Student: The target is the type II toxin-antitoxin system HicB family antitoxin from Enterobacterales, and the binder is a nanobody, each numbered sequentially along its chain.

Target sequence: MRIKMKVQNIMVVAGLPAVISYEPEIGMFRGKFLGLSGYCDFISDSIQGLQDEGEISLHEYLEDCSASGIEPYAGQEKLLQIT

Starting nanobody sequence: QVQLVESGGGLVQAGGSLRLSCAASGNISNIKIMGWYRQTPGSQRELVATIRRAGNNFAGNTNYVDSVKGRFTISGDNAKNTVYLQMSSLKPEDTAVYYCNLRQKPSGNRETEVYWGQGTQVTVSS

Modelled complex:
């Protein structure tokens, strides 16, 4: 069965998969975590910096979810379909 | 929209000092990082220094490129949404256009926004 998805650049950041893209209009890399119930992204000028920024951003996202009583993760089947 | 206004550039002799300023205005919502980048003709823009905003304070982590460590200091004035770059022991290789950068994360399910200043020239004569 052929997969009909675009090829994506995936990094593992803080133990979670994130889609990485370079945005020429801002001259920086953006990562967006996959499998979260909400939106969590991070920006850096370098690939190594994405690891650091992603850890910080995810930590803040999880703290916000905890403080608000919100489930931070989406269903596991959605994560498998993305990969 | 966010506007960044840079000031403090100019011509200085090697060994001298300059202080750059970058004031942010407009739709400021949740600044995460501000910083300075520099560029020479024919090269890519490179990191100089960043400072992270923790809560409403510029008391977060700083980061520097190795070539400026011990010579440059980034600091912030939270009340003015302004960051400074104190440049000391300047060398001719520090000659570049210096750009201010701002990253902010508005509330809700919105992506991180990135803004650049217009740049200010720093020229270090030997």
């Amino acid at each position: 069965m052929r997969i009909k998805m675009k090829v994506q650049n995936i990094m593992v950041v803080a133990g979670l998969p994130a889609v990485i893209s370079y945005e020429p209009e801002i001259g920086m890399f953006r990562g967006k975590f996959l499998g979260l119930s909400g939106y969590c992204d991070f920006i850096s000028d370098s690939i190594q910096g994405l690891q650091d920024e992603g850890e910080i951003s995810l930590h803040e996202y999880l703290e916000d979810c905890s403080a608000s009583g919100i489930e931070p993760y989406a269903g596991q089947e959605k994560l498998l379909q993305i990969t | 929209q966010v506007q960044l206004v840079e000031s403090g550039g100019g011509l200085v002799q090697a060994g001298g000092s300059l202080r750059l300023s970058c004031a942010a205005s407009g739709n400021i919502s949740n600044i995460k990082i501000m910083g300075w980048y520099r560029q020479t003709p024919g090269s890519q823009r490179e990191l100089v220094a960043t400072i992270r905003r923790a809560g409403n304070n510029f008391a977060g982590n700083t980061n520097y490129v190795d070539s400026v460590k011990g010579r440059f200091t980034i600091s912030g004035d939270n009340a003015k949404n302004t960051v400074y770059l104190q440049m000391s022991s300047l060398k001719p290789e520090d000659t570049a256009v210096y750009y201010c950068n701002l990253r902010q994360k508005p509330s809700g399910n919105r992506e991180t926004e990135v803004y650049w200043g217009q740049g200010t020239q720093v020229t270090v004569s030997s």

All structures and binding effects discussed here are estimates from computer models, and no experiment has tested them.

The first design changes two neighbouring positions in the nanobody's CDR3 loop, R110T and T112I. How does it compare with the starting design?

Tutor: It is predicted to be strongly deleterious, so the starting design remains the current lead. In that lead, the binder's T112 makes backbone hydrogen bonds to the target's R30 and D41, adds a side-chain hydrogen bond to D41, and rests against I43. I112 keeps the backbone bond to D41 and leans on D41, F42 and I43, but the other hydrogen bonds go. Isoleucine's side chain cannot hydrogen bond, which probably hurts beside an acidic residue. Position 110 makes only slight contact either way, and Y37 of the binder also loses its hydrogen bond to D45.

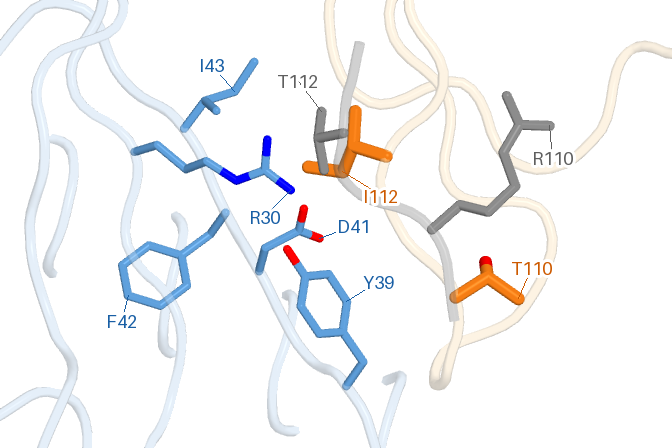
R110T and T112I near target residues R30, Y39, D41, F42 and I43, with the old side chains gray, the new ones orange and the target's residues blue. Here and below, any dashes link polar atoms that lie close in one sampled model; the text goes by what most predictions agree on, which may be fewer bonds.

Student: Next come I33V in CDR1 and V114L near the end of CDR3. Both swap one aliphatic side chain for another. What is the effect?

Tutor: This design scores far below the current lead, which stays in place. Before the change, I33 only grazes the target's E53, while V114 sits against I26 and I43. Afterwards the model finds no reliable placement for the binder, so there are no new contacts to interpret. The old contacts don't explain so large a drop from such mild substitutions, nor can the two be separated.

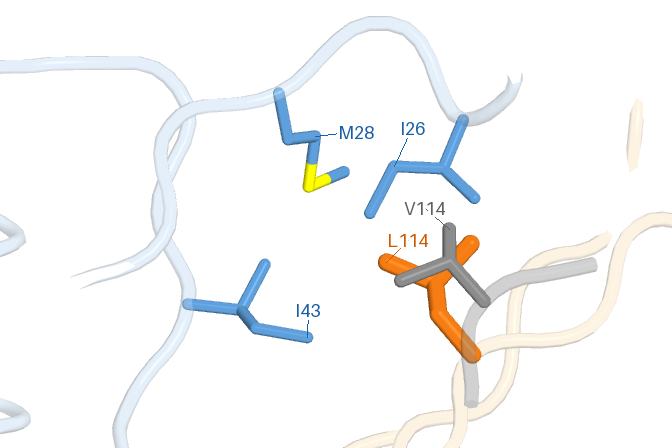
V114L near target residues I26, M28 and I43.

Student: What about E111D together with T112I, side by side in CDR3?

Tutor: By the score it is far inferior, and the current lead is unchanged. The lead's E111 forms a salt bridge with the target's R30 and packs against R30 and Y39, although it also lies near E23, another acid. T112 has the hydrogen bonds to R30 and D41 described earlier. No dependable pose emerges for the variant. Aspartate keeps the charge on a shorter side chain, so it may reach R30 less well, while I112 again gives up a polar group. Which matters more is unknown.

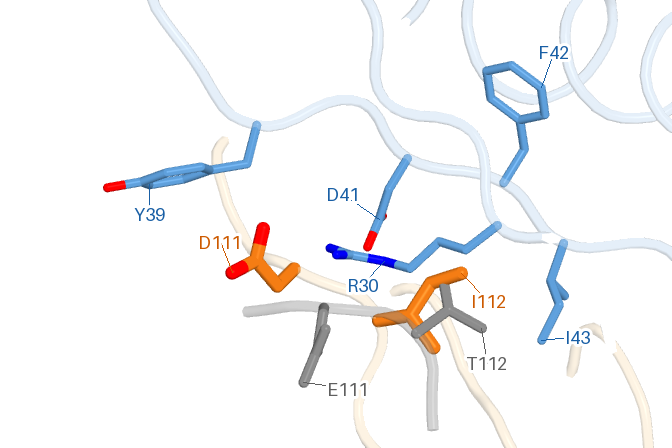
E111D and T112I near target residues R30, Y39, D41, F42 and I43.

Student: Now take R110H with E111R, which reverses the charge at position 111. Where does that land?

Tutor: It is predicted to be beneficial, and it becomes the current lead. E111 had bridged to the target's R30 with E23 close by. R111 does the reverse, forming a salt bridge with E23 while sitting near the like-charged R30, and it still packs on R30 and Y39. H110 lightly touches Y39 and D41, where R110 had touched only Y39. One attraction and one repulsion have been exchanged for another pair, so the contacts alone don't show why the balance improves.

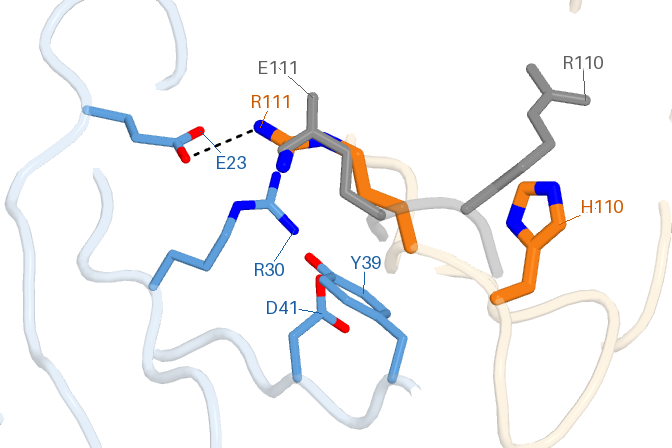
R110H and E111R near target residues E23, R30, Y39 and D41.

Student: From that lead, the next design combines K32R in CDR1 with R103L in CDR3. Does it help?

Tutor: Yes, the pair is predicted to boost binding, and this design is now the current lead. K32 had a salt bridge with the target's E60. R32 instead bridges to E53 and packs on E53 and I56. R103 had rested on M28 and I43, and L103 keeps only the contact with I43. Leucine is nonpolar, so it plausibly suits that isoleucine.

The whole pose also shifts. N30 gains a hydrogen bond to E60, I33 packs on M28, and Y37 trades its contacts with M28 and D45 for a hydrogen bond to the backbone of I26. The gain therefore can't be assigned to either substitution.

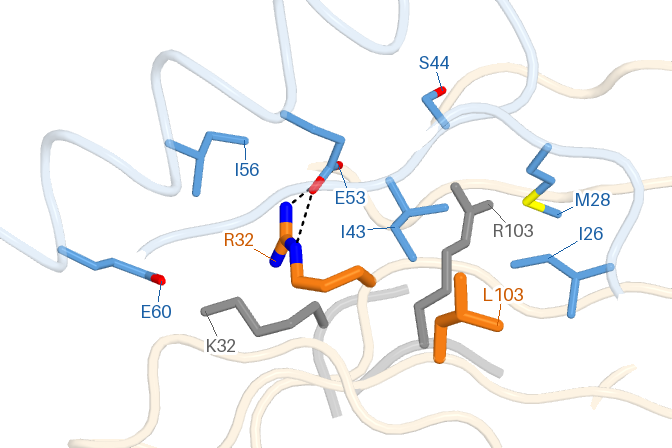
K32R and R103L near target residues I26, M28, I43, S44, E53, I56 and E60.

Student: Staying in CDR3, what do K105Y and N109T do?

Tutor: They are predicted to be strongly deleterious together, so the lead holds. K105 hydrogen bonds to the backbone of the target's D41 and to S57. Y105 gives up both bonds, but packs on F42, E53 and S57 and forms a hydrogen bond with E53. N109 has no steady contact, and T109 merely brushes Y39. Elsewhere, T50 of the binder no longer packs on D45. Since Y105 gains contacts as well as losing them, the list doesn't account for the size of the fall.

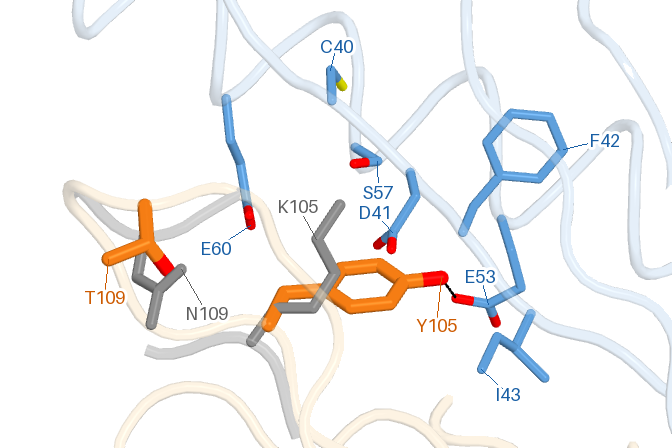
K105Y and N109T near target residues C40, D41, F42, I43, E53, S57 and E60.

Student: And K105Y with A54R, which adds a positive charge in CDR2?

Tutor: That scores far below the current lead, which is kept. A54 has no steady contact with the target, and R54 gains only a glancing one with I56. Y105 packs on S57 here, with neither of K105's hydrogen bonds and no new one in their place. That loss may contribute. T50 again loses its packing on D45.

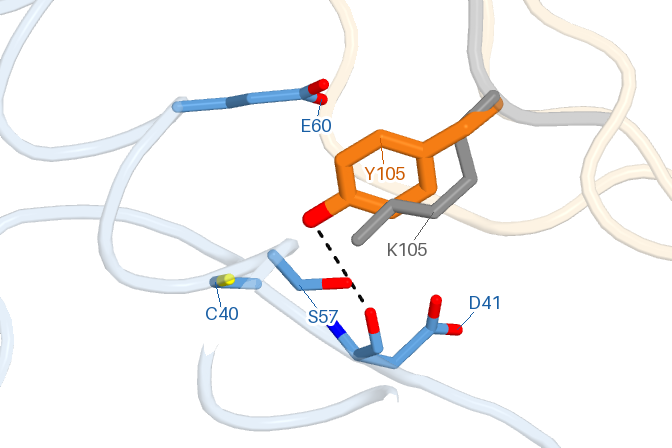
K105Y near target residues C40, D41, S57 and E60.

Student: The next design carries R111Q and T112D, both in CDR3. What is the verdict?

Tutor: Far inferior by the score, so nothing is carried forward. D112 retains the backbone hydrogen bond to the target's D41 and the packing on I43, but T112's side-chain bond to D41 is gone. Two negative charges now sit close together, and their repulsion is a likely cost. Q111 still packs on Y39 but lacks the hydrogen bond R111 made there. The binder's R52 gains a salt bridge with E53, while K105 loses its bond to S57.

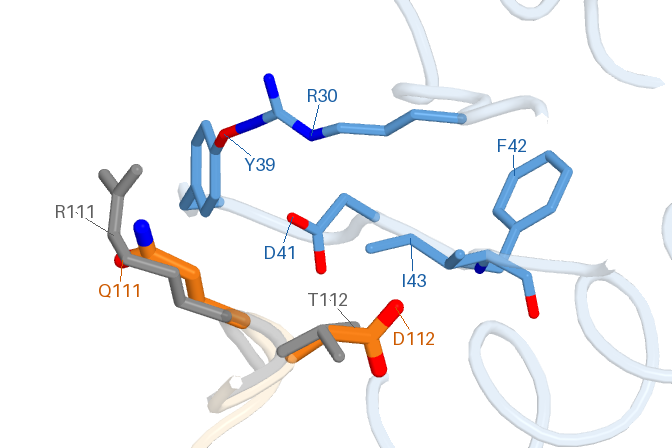
R111Q and T112D near target residues R30, Y39, D41, F42 and I43.

Student: What happens with R52W in CDR2 and K105Y in CDR3?

Tutor: Binding is predicted to diminish greatly, and the lead stands. The binder's R52 forms a salt bridge with the target's D52. W52 packs on S44 and E53 instead, and being uncharged it cannot restore that bridge, which is a plausible part of the loss. Y105 packs on F42 and hydrogen bonds to E53, in place of K105's bonds to S57 and the backbone of D41. R32 and T50 also lose packing, on E53 and D45 respectively.

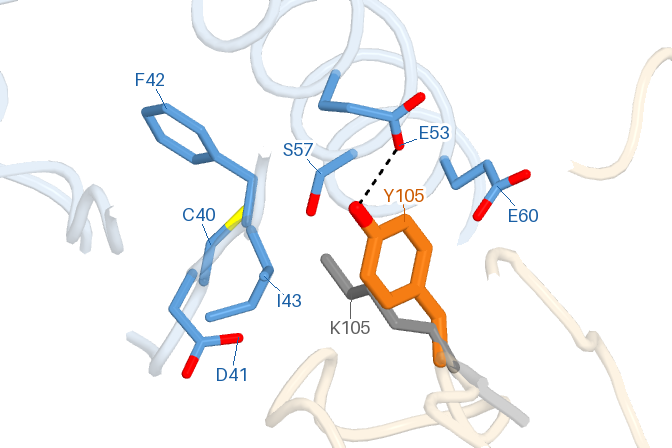
K105Y near target residues C40, D41, F42, I43, E53, S57 and E60.

Student: Suppose G108W puts a large aromatic residue in CDR3, alongside T112H. Which way does the score go?

Tutor: Sharply down, leaving the current lead as it was. G108 offers only a backbone hydrogen bond to the target's D64. W108 packs on S37, G38, Y61 and I70, bonds to S37, and forms a backbone-to-backbone bond with Y39. H112 keeps T112's hydrogen bonds to D41 and its packing on I43. Those look like gains, yet the pose shifts: R32 swaps its E53 salt bridge for one with E60, and N30 loses its bond to E60. R52 gains a bridge to E53, and N63 packs on D45. Tryptophan's bulk may force the rearrangement, but the contacts don't explain the poor score.

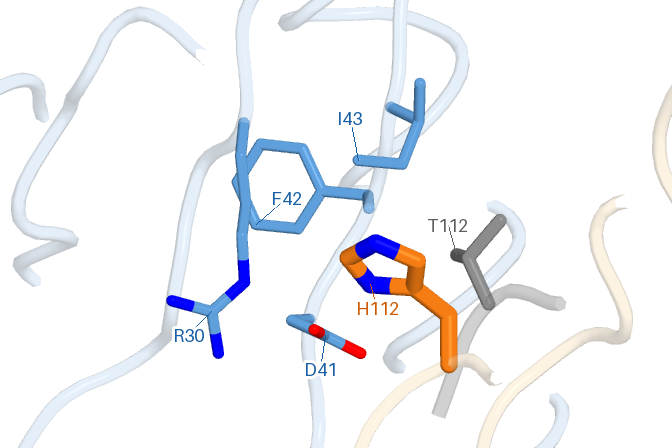
T112H near target residues R30, D41, F42 and I43.

Student: How about R32W in CDR1 with R111G in CDR3?

Tutor: It is predicted to be strongly deleterious, and the lead is unchanged. R32 bridges to the target's E53 and packs on E53 and I56, while R111 hydrogen bonds to Y39 and packs on it. With both replaced, the model gives no trustworthy pose. Tryptophan has no charge to offer E53 and glycine has no side chain to cover Y39, so losing both anchors is a reasonable suspicion.

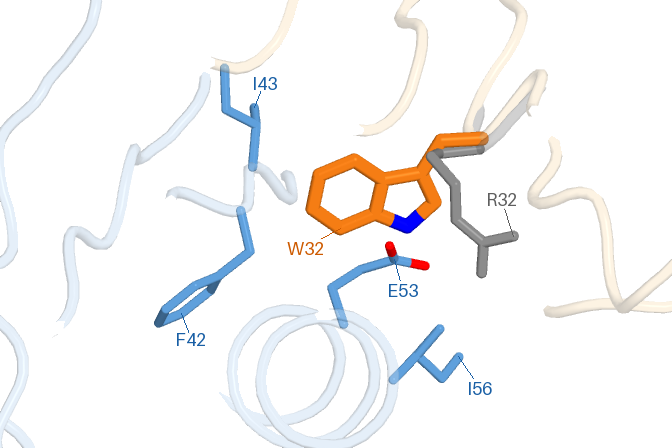
R32W, laid onto the earlier design's pose, near target residues F42, I43, E53 and I56.

Student: Then N30M in CDR1 and G108P in CDR3?

Tutor: This one is inferior by the score, though the drop is less severe than most so far. The current lead remains. N30's hydrogen bond to the target's E60 disappears, and M30 finds no steady contact; its nonpolar side chain is a poor substitute beside an acid. P108 packs on Y61, D64, C65 and I70 and makes a backbone-to-backbone bond with Y39, replacing G108's bond to D64. The pose shifts again, with R32 leaving E53 and I56 for E60. R52 picks up a salt bridge with E53, and T50 packs on M28.

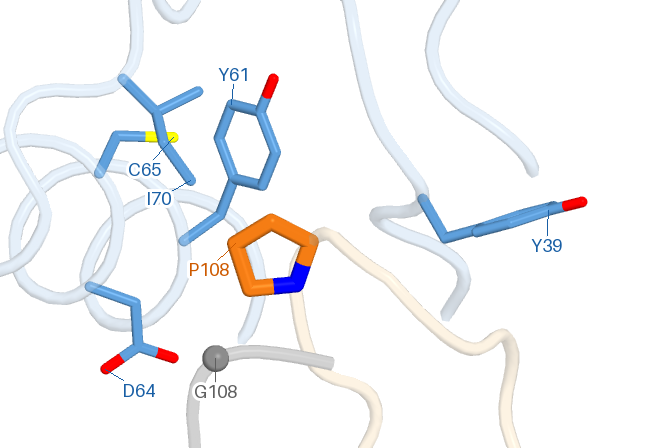
G108P, with the old binder laid onto the new pose, near target residues Y39, Y61, D64, C65 and I70.

Student: What do R52Y in CDR2 and L103E in CDR3 do to the lead?

Tutor: They put it far lower on the score, so neither is adopted. The binder's R52 bridges to the target's D52, and L103 packs on I43. The variant has no confidently modelled pose. Tyrosine removes the positive charge facing an acid, and glutamate places a negative charge where a nonpolar side chain had met isoleucine. Either could hurt, and this design can't tell them apart.

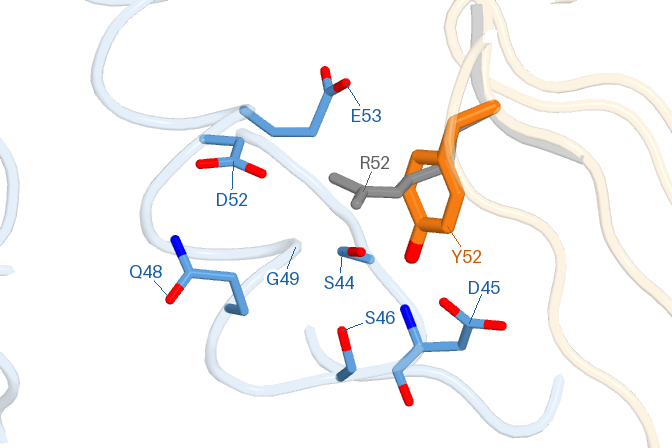
R52Y, laid onto the earlier design's pose, near target residues S44, D45, S46, Q48, G49, D52 and E53.

Student: And if position 52 becomes acidic, with R52E plus R111Q?

Tutor: The design is predicted to be deleterious, by a plain rather than a large margin, and the lead survives. E52 hydrogen bonds to the target's S44, but it sits near D45 and E53, both also negative. Repulsion there is a likely penalty. Q111 keeps the packing on Y39 without the hydrogen bond. Around them, I33 packs on I43, N63 packs on D45, T50 moves from D45 to M28, and R32 no longer packs on E53.

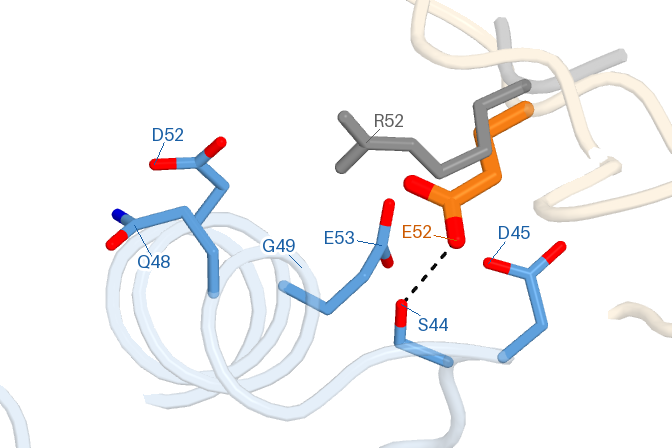
R52E near target residues S44, D45, Q48, G49, D52 and E53.

Student: The next pair, N101D and L103Y, is in CDR3. How does it fare?

Tutor: It scores far below the current lead, which stays. N101 barely meets the target's I26, and D101 has no steady contact. Y103 actually touches more than L103 did, packing on I26 and M28 as well as I43. The contacts therefore don't explain the result.

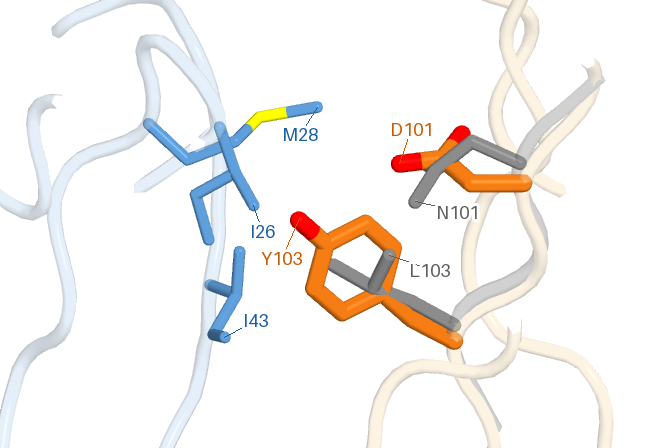
N101D and L103Y near target residues I26, M28 and I43.

Student: What about K105Y paired with its neighbour, P106D?

Tutor: This design is superior by the score and becomes the current lead. Y105 hydrogen bonds to the backbone of the target's S57 and packs on S57 and E60, replacing K105's bonds to S57 and the backbone of D41. Neither P106 nor D106 has a steady contact. R32 gains a hydrogen bond to S57, R52 a salt bridge with E53, and T112 a backbone bond to R30. On the other side, N30 loses its bond to E60, T50 its packing on D45, and G108 its backbone bond to D64. K105Y did poorly with three other partners, so P106D may matter, perhaps through the loop itself, but it was never tried alone.

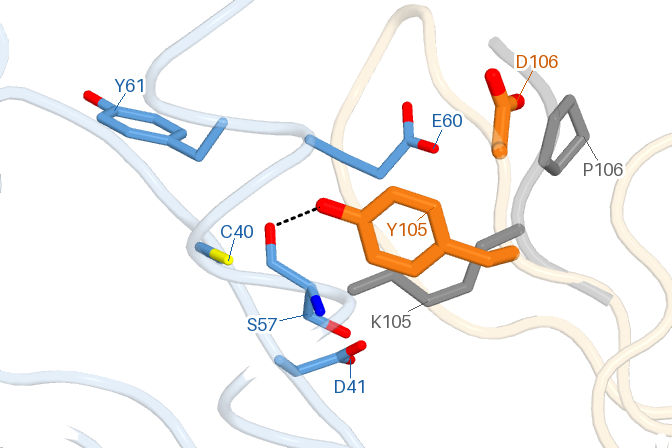
K105Y and P106D near target residues C40, D41, S57, E60 and Y61.

Student: With the series finished, which design is best overall?

Tutor: The K105Y and P106D design. Relative to the start it carries K32R, R103L, K105Y, P106D, R110H and E111R. It is predicted to be far superior to the starting design, with a confidently modelled interface.

Final nanobody sequence: QVQLVESGGGLVQAGGSLRLSCAASGNISNIRIMGWYRQTPGSQRELVATIRRAGNNFAGNTNYVDSVKGRFTISGDNAKNTVYLQMSSLKPEDTAVYYCNLLQYDSGNHRTEVYWGQGTQVTVSS

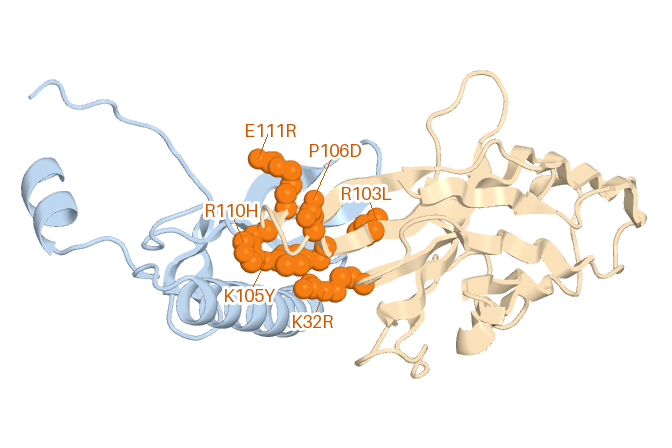
The whole final complex, with the target pale blue, the binder pale orange, and the side chains that differ from the start as orange spheres.

Student: So what does this target want from a binder?

Tutor: The predictions favor positive charge facing the target's acidic helix. Arginine at binder position 52 meets D52 and E53, and tryptophan, tyrosine and glutamate there all score lower. Arginine at 32 meets E53, and tryptophan there does badly.

In CDR3, threonine at 112 looks valuable because it bonds to D41 while resting on I43. Isoleucine, aspartate and histidine all fare much worse. Leucine at 103 suits I43, whereas glutamate and tyrosine do poorly. Arginine at 111 covers Y39, and designs with glutamine or glycine there lose ground. Tyrosine at 105 is favored only together with aspartate at 106. Glycine at 108 is best left alone, since tryptophan and proline both come with a shifted pose and a lower score.

The things to avoid are negative charge near D41, D45 or E53, loss of the arginines, and bulk at 108. Extra contacts are no guarantee either, as G108W and L103Y show. Every design changed two positions at once, so each of these lessons is a lead to test one substitution at a time, not a settled rule.